# A helical minibinder against a dinitrogenase iron-molybdenum cofactor biosynthesis protein

The starting design is an 81-residue helical minibinder that lays its fourth helix across a bacterial dinitrogenase iron-molybdenum cofactor biosynthesis protein, with its first helix alongside. All structures and changes in binding described here are computed, not measured.

Target sequence: MKVCISSVGNNLDSAVDPRFGRCAFFLIVDSETGQFEAIANPGANFGGGAGIAAAQLVASRGVKAVISGNFGPNAFGVLQSAGIKIYPGALNMTAKQALLALKEDKLQETSQPSGPNYMGMPGGMPRGGGLGRGGWWNRPRR

Starting binder sequence: SVEDFARAQFRRFGLSDLFERLKRARHDVRGVEEVYREMKRQLKAQPGMTRDLEEEAIFAFWLLLANEAPATYERVRHLAQ

Predicted starting complex, target first:
Amino acid sequence: MKVCISSVGNNLDSAVDPRFGRCAFFLIVDSETGQFEAIANPGANFGGGAGIAAAQLVASRGVKAVISGNFGPNAFGVLQSAGIKIYPGALNMTAKQALLALKEDKLQETSQPSGPNYMGMPGGMPRGGGLGRGGWWNRPRR
Amino acid sequence: SVEDFARAQFRRFGLSDLFERLKRARHDVRGVEEVYREMKRQLKAQPGMTRDLEEEAIFAFWLLLANEAPATYERVRHLAQ
């Protein structure tokens, strides 16, 4: 299956980049063959839309799972809506190690955005608090 | 492909002609700068344009450039700030 890994570099020996939307590269890896494509991510230089756009890109590539450290609520919503399995918390490892950990069922899938201040509670998206209210996946109206 | 994704995003925002200009000019620093400025002008002129939607379109611009013309990207990426 295809797996996306956020990476600081353009190969599987590179460390996982803990920031999904602002990582340096997305590695799109065939988990059975080990063949991969590296996509340079310009998103580190963007404001609020980088996570959504990155998730749209990843979803467009037929990816079944994404490995990173942290996912913001907007990126998470896009990935989840596309039926992509989401694996946060892959810290202090290479992309190759993260891929192996996934294949060995040693990574924890999540069903909600993660962070010390996200508790799955309804309400706004405060910096130190839980998730947004129901429909958090939907684009906010402005 | 990166190109297919970027083309679809430009089309989504009514910018298909600009996408073709970007493809032709992607190795020309001045040409890329002109496309970038025109893209931002056209996006800001659209009714209902939000900052988040604008950033989705701009992401597609930089994505194409970073992956198809990295030397040009490095010379113009300061425009992204």
């Amino acid at each position: 299956m295809k797996v996306c890994i956020s990476s600081v570099g353009n190969n599987l020996d590179s460390a996982v980049d803990p920031r999904f939307g602002r990582c340096a590269f997305f590695l799109i890896v065939d988990s059975e063959t080990g063949q991969f494509e590296a996509i340079a991510n310009p998103g580190a230089n963007f404001g609020g839309g980088a996570g959504i756009a990155a998730a749209q890109l990843v979803a467009s590539r037929g990816v079944k799972a994404v490995i990173s450290g942290n996912f913001g609520p907007n990126a998470f919503g896009v990935l989840q809506s596309a039926g992509i399995k989401i694996y946060p918390g892959a810290l202090n490892m290479t992309a190759k190690q993260a891929l192996l950990a996934l294949k060995e069922d040693k990574l924890q899938e999540t069903s909600q955005p993660s962070g010390p201040n996200y508790m799955g509670m309804p309400g706004g998206m405060p910096r130190g608090g839980g998730l947004g209210r129901g429909g958090w996946w939907n684009r906010p109206r402005r | 492909s990166v190109e297919d994704f970027a083309r679809a995003q430009f089309r989504r925002f009514g910018l298909s002609d600009l996408f073709e200009r970007l493809k032709r000019a992607r190795h020309d620093v001045r040409g890329v700068e002109e496309v970038y400025r025109e893209m931002k002008r056209q996006l800001k002129a659209q009714p209902g344009m939000t900052r988040d939607l604008e950033e989705e379109a701009i992401f597609a611009f930089w994505l194409l450039l970073a992956n198809e013309a990295p030397a040009t990207y490095e010379r113009v990426r300061h425009l992204a700030q």

On binder helix 4, I58, F59, W62 and L63 cover a nonpolar patch formed by the target's P42, F46, A53 and L57. Around it, binder E55 and N67 hydrogen-bond to the target backbone at G49 and A40, and binder E56 to target Q56. From helix 1, V2 rests on target I39, F5 lies over target Q56, L57 and S60, and Q9 also bonds to target Q56.

Each candidate is built on, and compared with, the best design so far, the incumbent. Substitutions always refer to the binder.

## The aromatics of helix 4

F59H replaces the ring that sits among target P42, F46, A53 and L57. The modeled complex suggests that it greatly loosens binding. No reliable pose emerges, but histidine's polar nitrogens are probably costly to bury in so greasy a site.

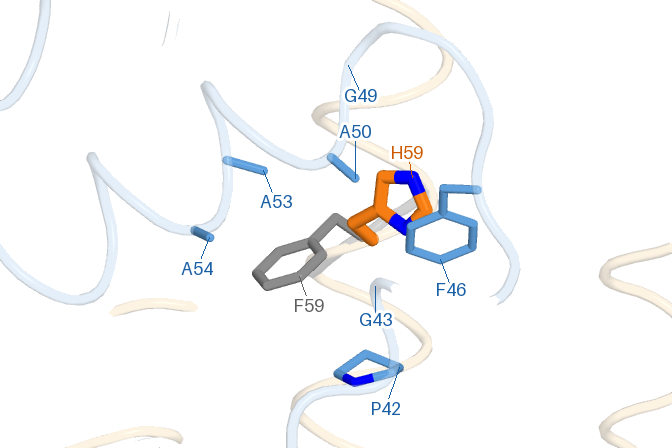
F59H laid onto the earlier pose near target P42, F46 and A53, with the old side chain gray, the new one orange and target residues blue. Only one of the repeated predictions is pictured each time, with dashes for its possible hydrogen bonds; some don't hold up in repeat predictions, and the text doesn't count them.

W62F trims the indole lying against target P42 and F46. Benchmarked against the starting design, it ranks higher for predicted binding and becomes the incumbent. Phenylalanine keeps both partners while the pose shifts, bringing binder R77 against target N45 and breaking E55's bond to target G49. The smaller ring may let the helices settle more comfortably.

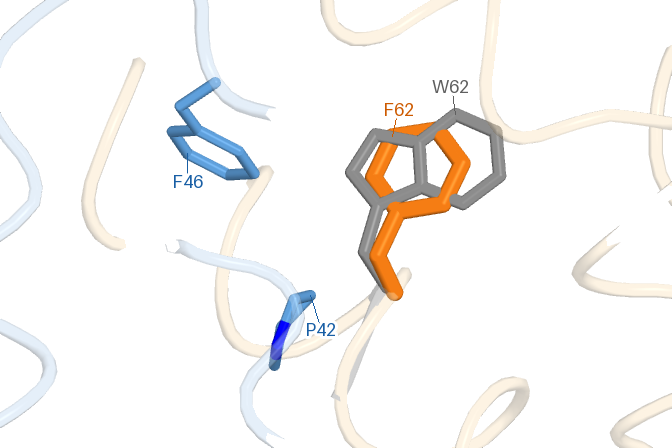
W62F beside target P42 and F46, with the old binder laid onto the new pose.

## The central helix and its flanks

R12K and A80I change a helix 1 arginine that grazes target Q56 and a helix 5 alanine resting on target F46. Predicted affinity holds about steady, so the incumbent stays. K12 remains peripheral, and I80 adds target N45 while binder R77 loses it, possibly an even trade.

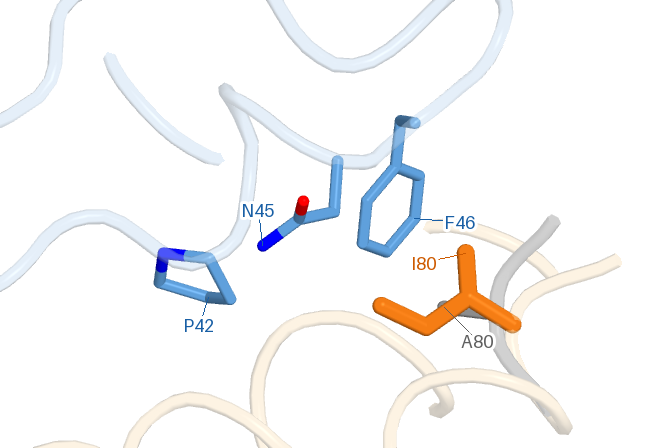
A80I with target P42, N45 and F46.

E56W and L63W come together on helix 4, where the glutamate lies on target I52 and bonds to target Q56, and the leucine touches target P42 and L57. The model suggests much looser binding. There is no dependable pose to inspect; two indoles may overcrowd this face, though either could be responsible.

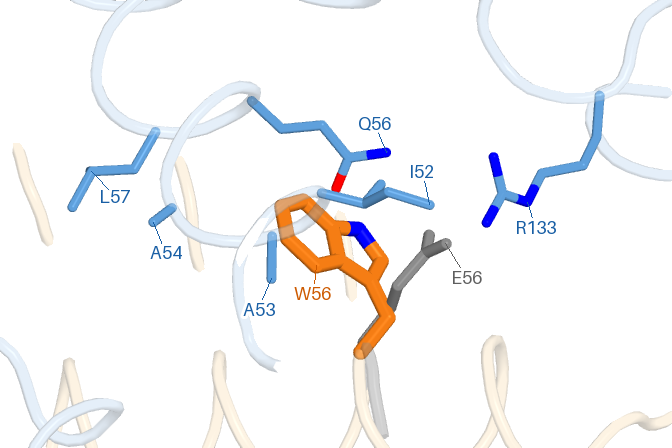
E56W laid onto the earlier pose near target I52, Q56 and L57.

I58L and F59N alter neighbors that both touch target F46, with F59 also reaching P42, A53, A54 and L57. The pair ranks far below the incumbent for predicted binding. Again the model cannot place the binder with confidence. Given F59H, I suspect the small, polar asparagine, but I58L is never tested alone.

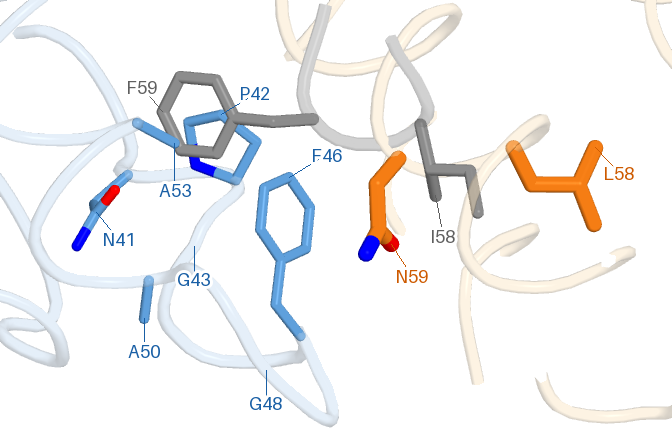
F59N and I58L near target P42, F46 and A53.

R12E and Q81N modify two marginal residues, one skimming target Q56 and the other, at the C-terminus, target N45 and G47. Computed affinity falls. The pose moves, and binder E12 and F13 meet target R133, while N81 stays at the fringe. Opposite charges meeting might seem helpful, and the contacts neither explain the loss nor assign it to one substitution.

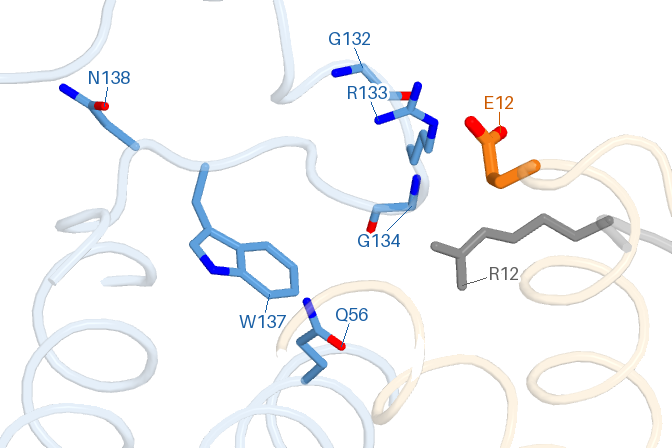
R12E with target Q56, R133 and W137.

## The end of helix 4 and the C-terminus

L63N puts an amide in place of the leucine bridging target P42 and L57. The modeled complex points to far weaker binding. N63 keeps only P42, and helix 1 loses its contacts from V2 to target I39 and from F5 to target S60. The likely cost is a polar group shed of its water against a nonpolar surface.

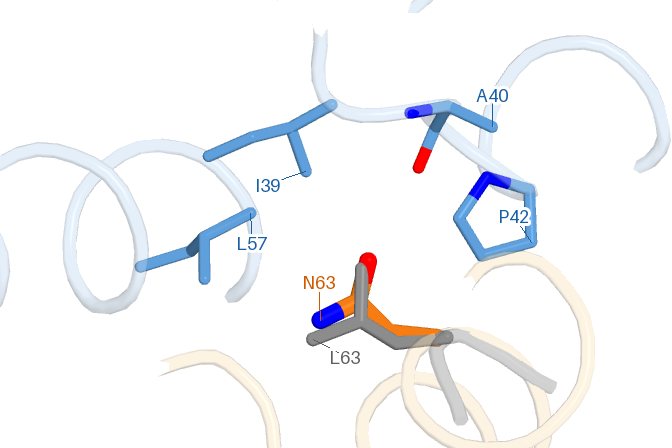
L63N among target I39, P42 and L57.

Q81W enlarges the terminal residue that brushes target N45 and G47. It ranks below the incumbent for predicted binding. The tryptophan finds no lasting partner, the pose shifts, and binder R77 leaves target N45. This edge seems to offer an indole no useful seat.

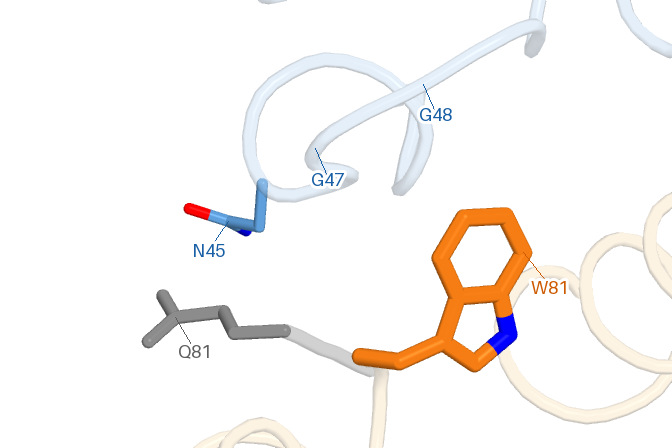
Q81W near target N45, G47 and G48.

A66G removes a methyl group that only just reaches target A40. Modeled affinity drops. G66 has no stable contact, and although binder F59 picks up target G43, the neighboring N67 loses its packing on target I39 and A40 and its backbone hydrogen bond. Glycine probably loosens the turn of helix that positions N67.

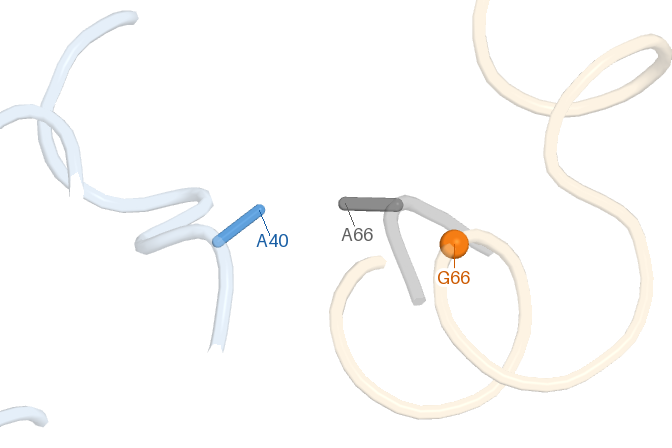
A66G opposite target A40.

## Along helix 1

Q9N shortens by one methylene the side chain bonded to target Q56. The model suggests that binding loosens. N9 no longer holds any contact, and binder E56 also loses its bond to target Q56. Glutamine's reach apparently supports a small polar network.

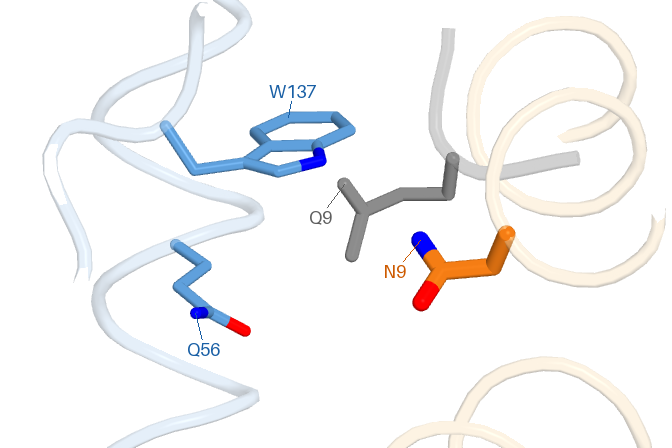
Q9N with target Q56 and W137.

F13V changes a residue with no persistent target contact. It ranks about level with the incumbent for predicted binding and is not kept. Valine makes no steady contact either, as fits a position outside the working interface.

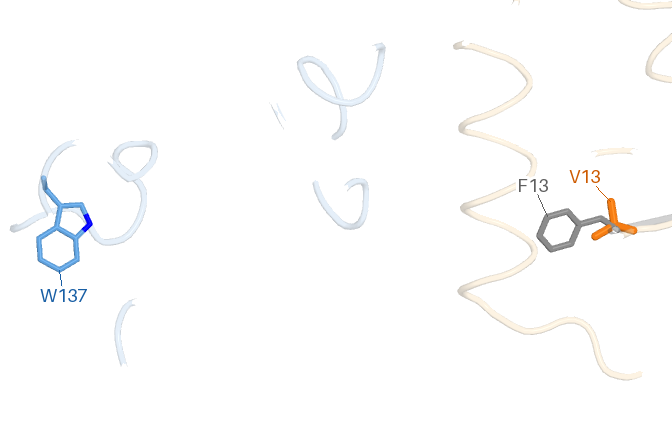
F13V near target W137.

## The face over the nonpolar patch

F59L puts an aliphatic side chain in place of the ring touching target P42, F46, A53, A54 and L57. Predicted affinity falls sharply. The binder adopts a different pose, in which L59 keeps P42, F46 and A53 and adds G49, but misses A54 and L57. Hydrophobicity alone seems insufficient; the site appears to need the phenyl ring's size and shape.

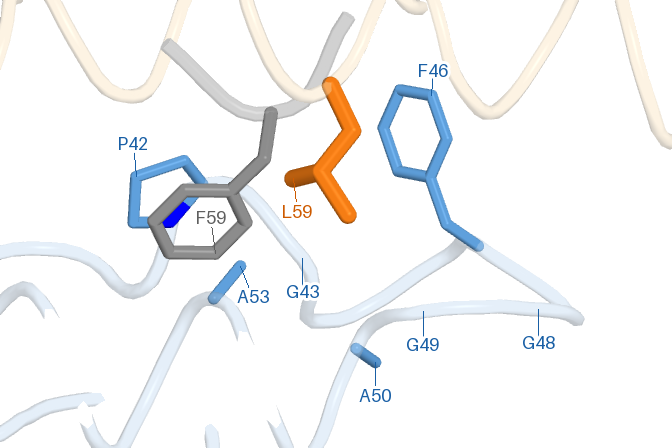
L59 and the original F59 near target P42, F46, G49 and A53, showing F59L.

E56Q and L63A neutralize the glutamate contacting target I52 and Q56, and cut back the leucine on target P42 and L57. The modeled complex suggests tighter binding, and this candidate becomes the incumbent. Binder Q56 preserves both the packing and the hydrogen bond, while A63 touches only P42. An amide may be cheaper to partly bury than a carboxylate, and alanine may allow a closer fit, but their contributions cannot be separated. Since A63 also gives up target L57, the earlier trouble with L63N looks more like polarity than lost reach.

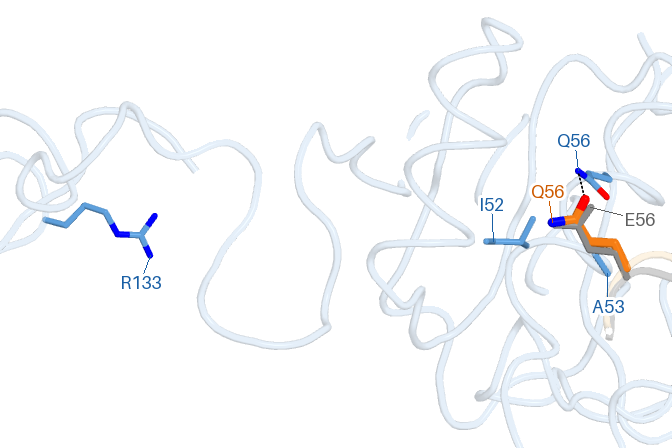
E56Q with target I52, A53 and Q56.

F5S and N67I replace the helix 1 ring covering target Q56, L57 and S60, and the asparagine that lies on target I39 and A40 and bonds to the A40 backbone. This candidate ranks far lower for predicted binding. S5 loses touch with the target, and in a shifted pose I67 moves to target L57 and R61. Binder Y73 takes over at target A40 and E55 bonds to target G47, but binder V2, Q9 and Q56 each lose a contact. Removing two supports at once probably lets the binder slide, with the blame unresolved.

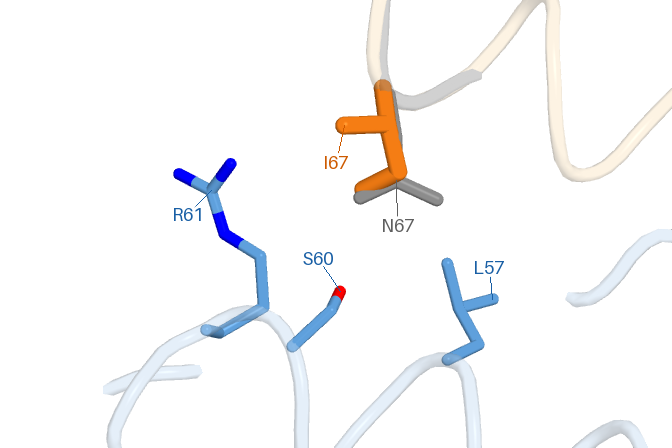
N67I near target L57, S60 and R61, with the old binder laid onto the new pose.

F62Y and N67M add a hydroxyl to the ring now resting on target P42 and replace that same asparagine at target I39 and A40. Computed affinity falls steeply. Y62 touches P42 and F46, but M67 only skims target E37 through I39, and binder A63 and Y73 come off P42. Methionine cannot make the backbone hydrogen bond, a plausible cause, although the tyrosine may contribute.

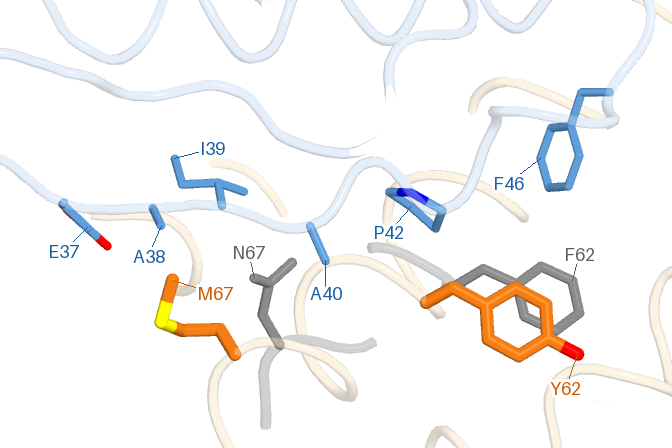
N67M and F62Y with target I39, A40, P42 and F46.

F59R brings a charge to the position now enclosed by target P42, G43, F46, A53, A54 and L57. The model suggests far looser binding. It offers no credible pose, consistent with a pocket that has no acidic partner for arginine and fits none of the replacements tried.

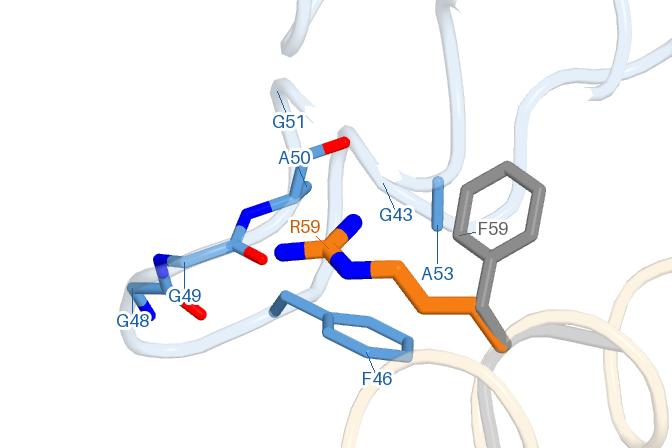
F59R laid onto the earlier pose near target G43, F46 and A53.

## The rim and the chain ends

S1L and R77A change the N-terminal serine, which grazes target R61, and the helix 5 arginine, which packs against and bonds to target N45. The pair ranks about equally with the incumbent for predicted binding and is not carried forward. L1 bonds to R61 through its backbone, while A77 hardly reaches N45. Either the effects cancel or neither contact matters much.

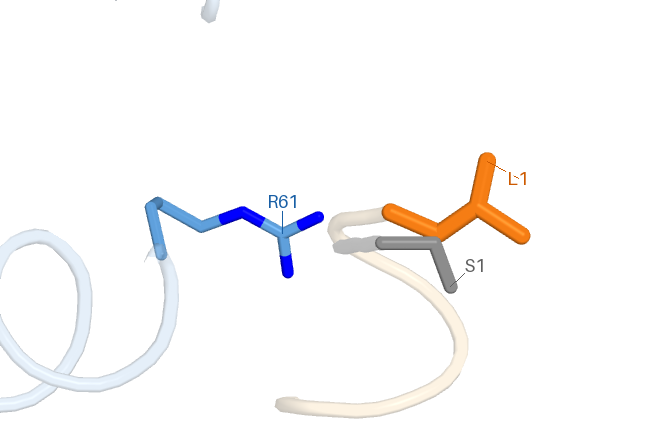
S1L beside target R61.

E55S shortens a side chain now only loosely near target F46, G48 and G49. Predicted affinity is essentially unchanged, and the incumbent stands. Serine is just as loosely engaged, so the glutamate probably contributes little in this pose.

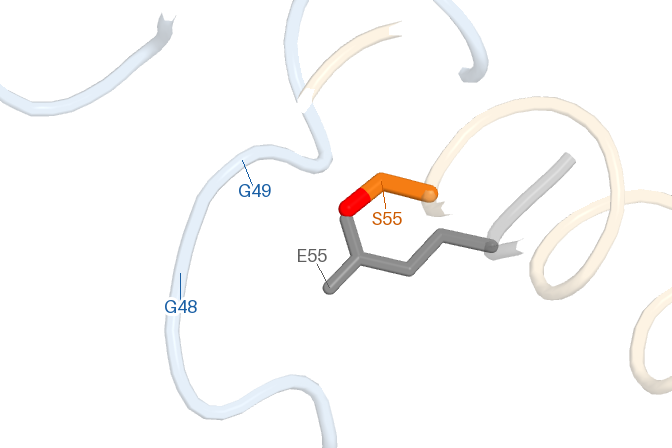
E55S near target G48 and G49.

Q81F puts a phenyl ring on the terminal residue bordering target N45 and G47. The modeled complex suggests weaker binding. F81 does pack against N45, so the contacts give no clear reason, though tryptophan also fared worse at this polar edge.

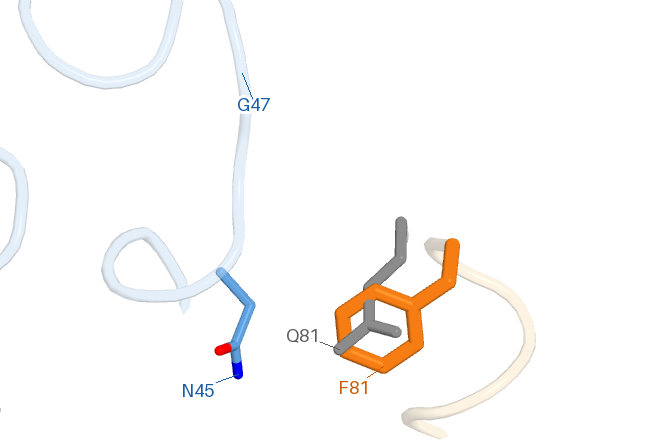
Q81F with target N45 and G47.

## What this target wants

The best design carries W62F, E56Q and L63A. It has a confidently modeled interface and ranks far above the start for predicted binding.

Final binder sequence: SVEDFARAQFRRFGLSDLFERLKRARHDVRGVEEVYREMKRQLKAQPGMTRDLEEQAIFAFFALLANEAPATYERVRHLAQ

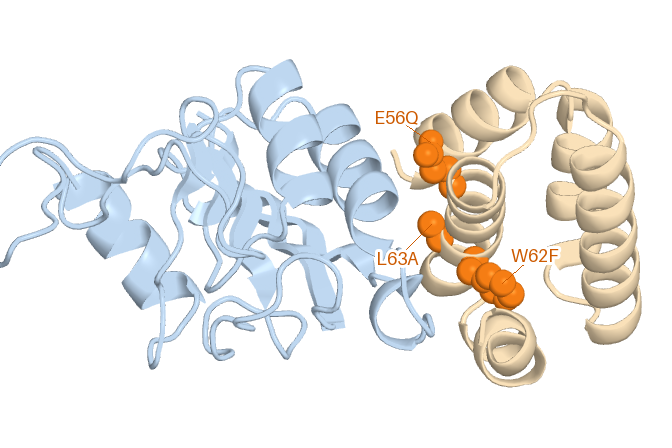
The whole final complex, with the target pale blue, the binder pale orange and side chains that differ from the start as orange spheres.

The predictions favor a closely fitted nonpolar center. Binder F59 is its anchor, in the pocket between target P42, F46 and L57, and should remain phenylalanine. Beside it, target P42 suits phenylalanine over tryptophan at binder position 62, and a small nonpolar residue at 63, at least when paired with glutamine at 56. Binder I58 and A80 cover target F46, while V2 and F5 extend the packing to target I39 and L57.

Around that center, the models favor well-placed amides: glutamines at binder positions 9 and 56 for target Q56, and asparagine at 67 for the target's A40 backbone, supported by alanine at 66. Binder Y73 and R77 bond to target N45, though R77 appears negotiable, as do positions 13 and 55.

The predictions argue against polar side chains at binder positions 59 and 63, paired tryptophans at 56 and 63, a shortened amide at 9, glycine at 66 and aromatics at 81. They also caution against giving up N67's hydrogen bond, since every candidate that loses it is expected to bind more weakly.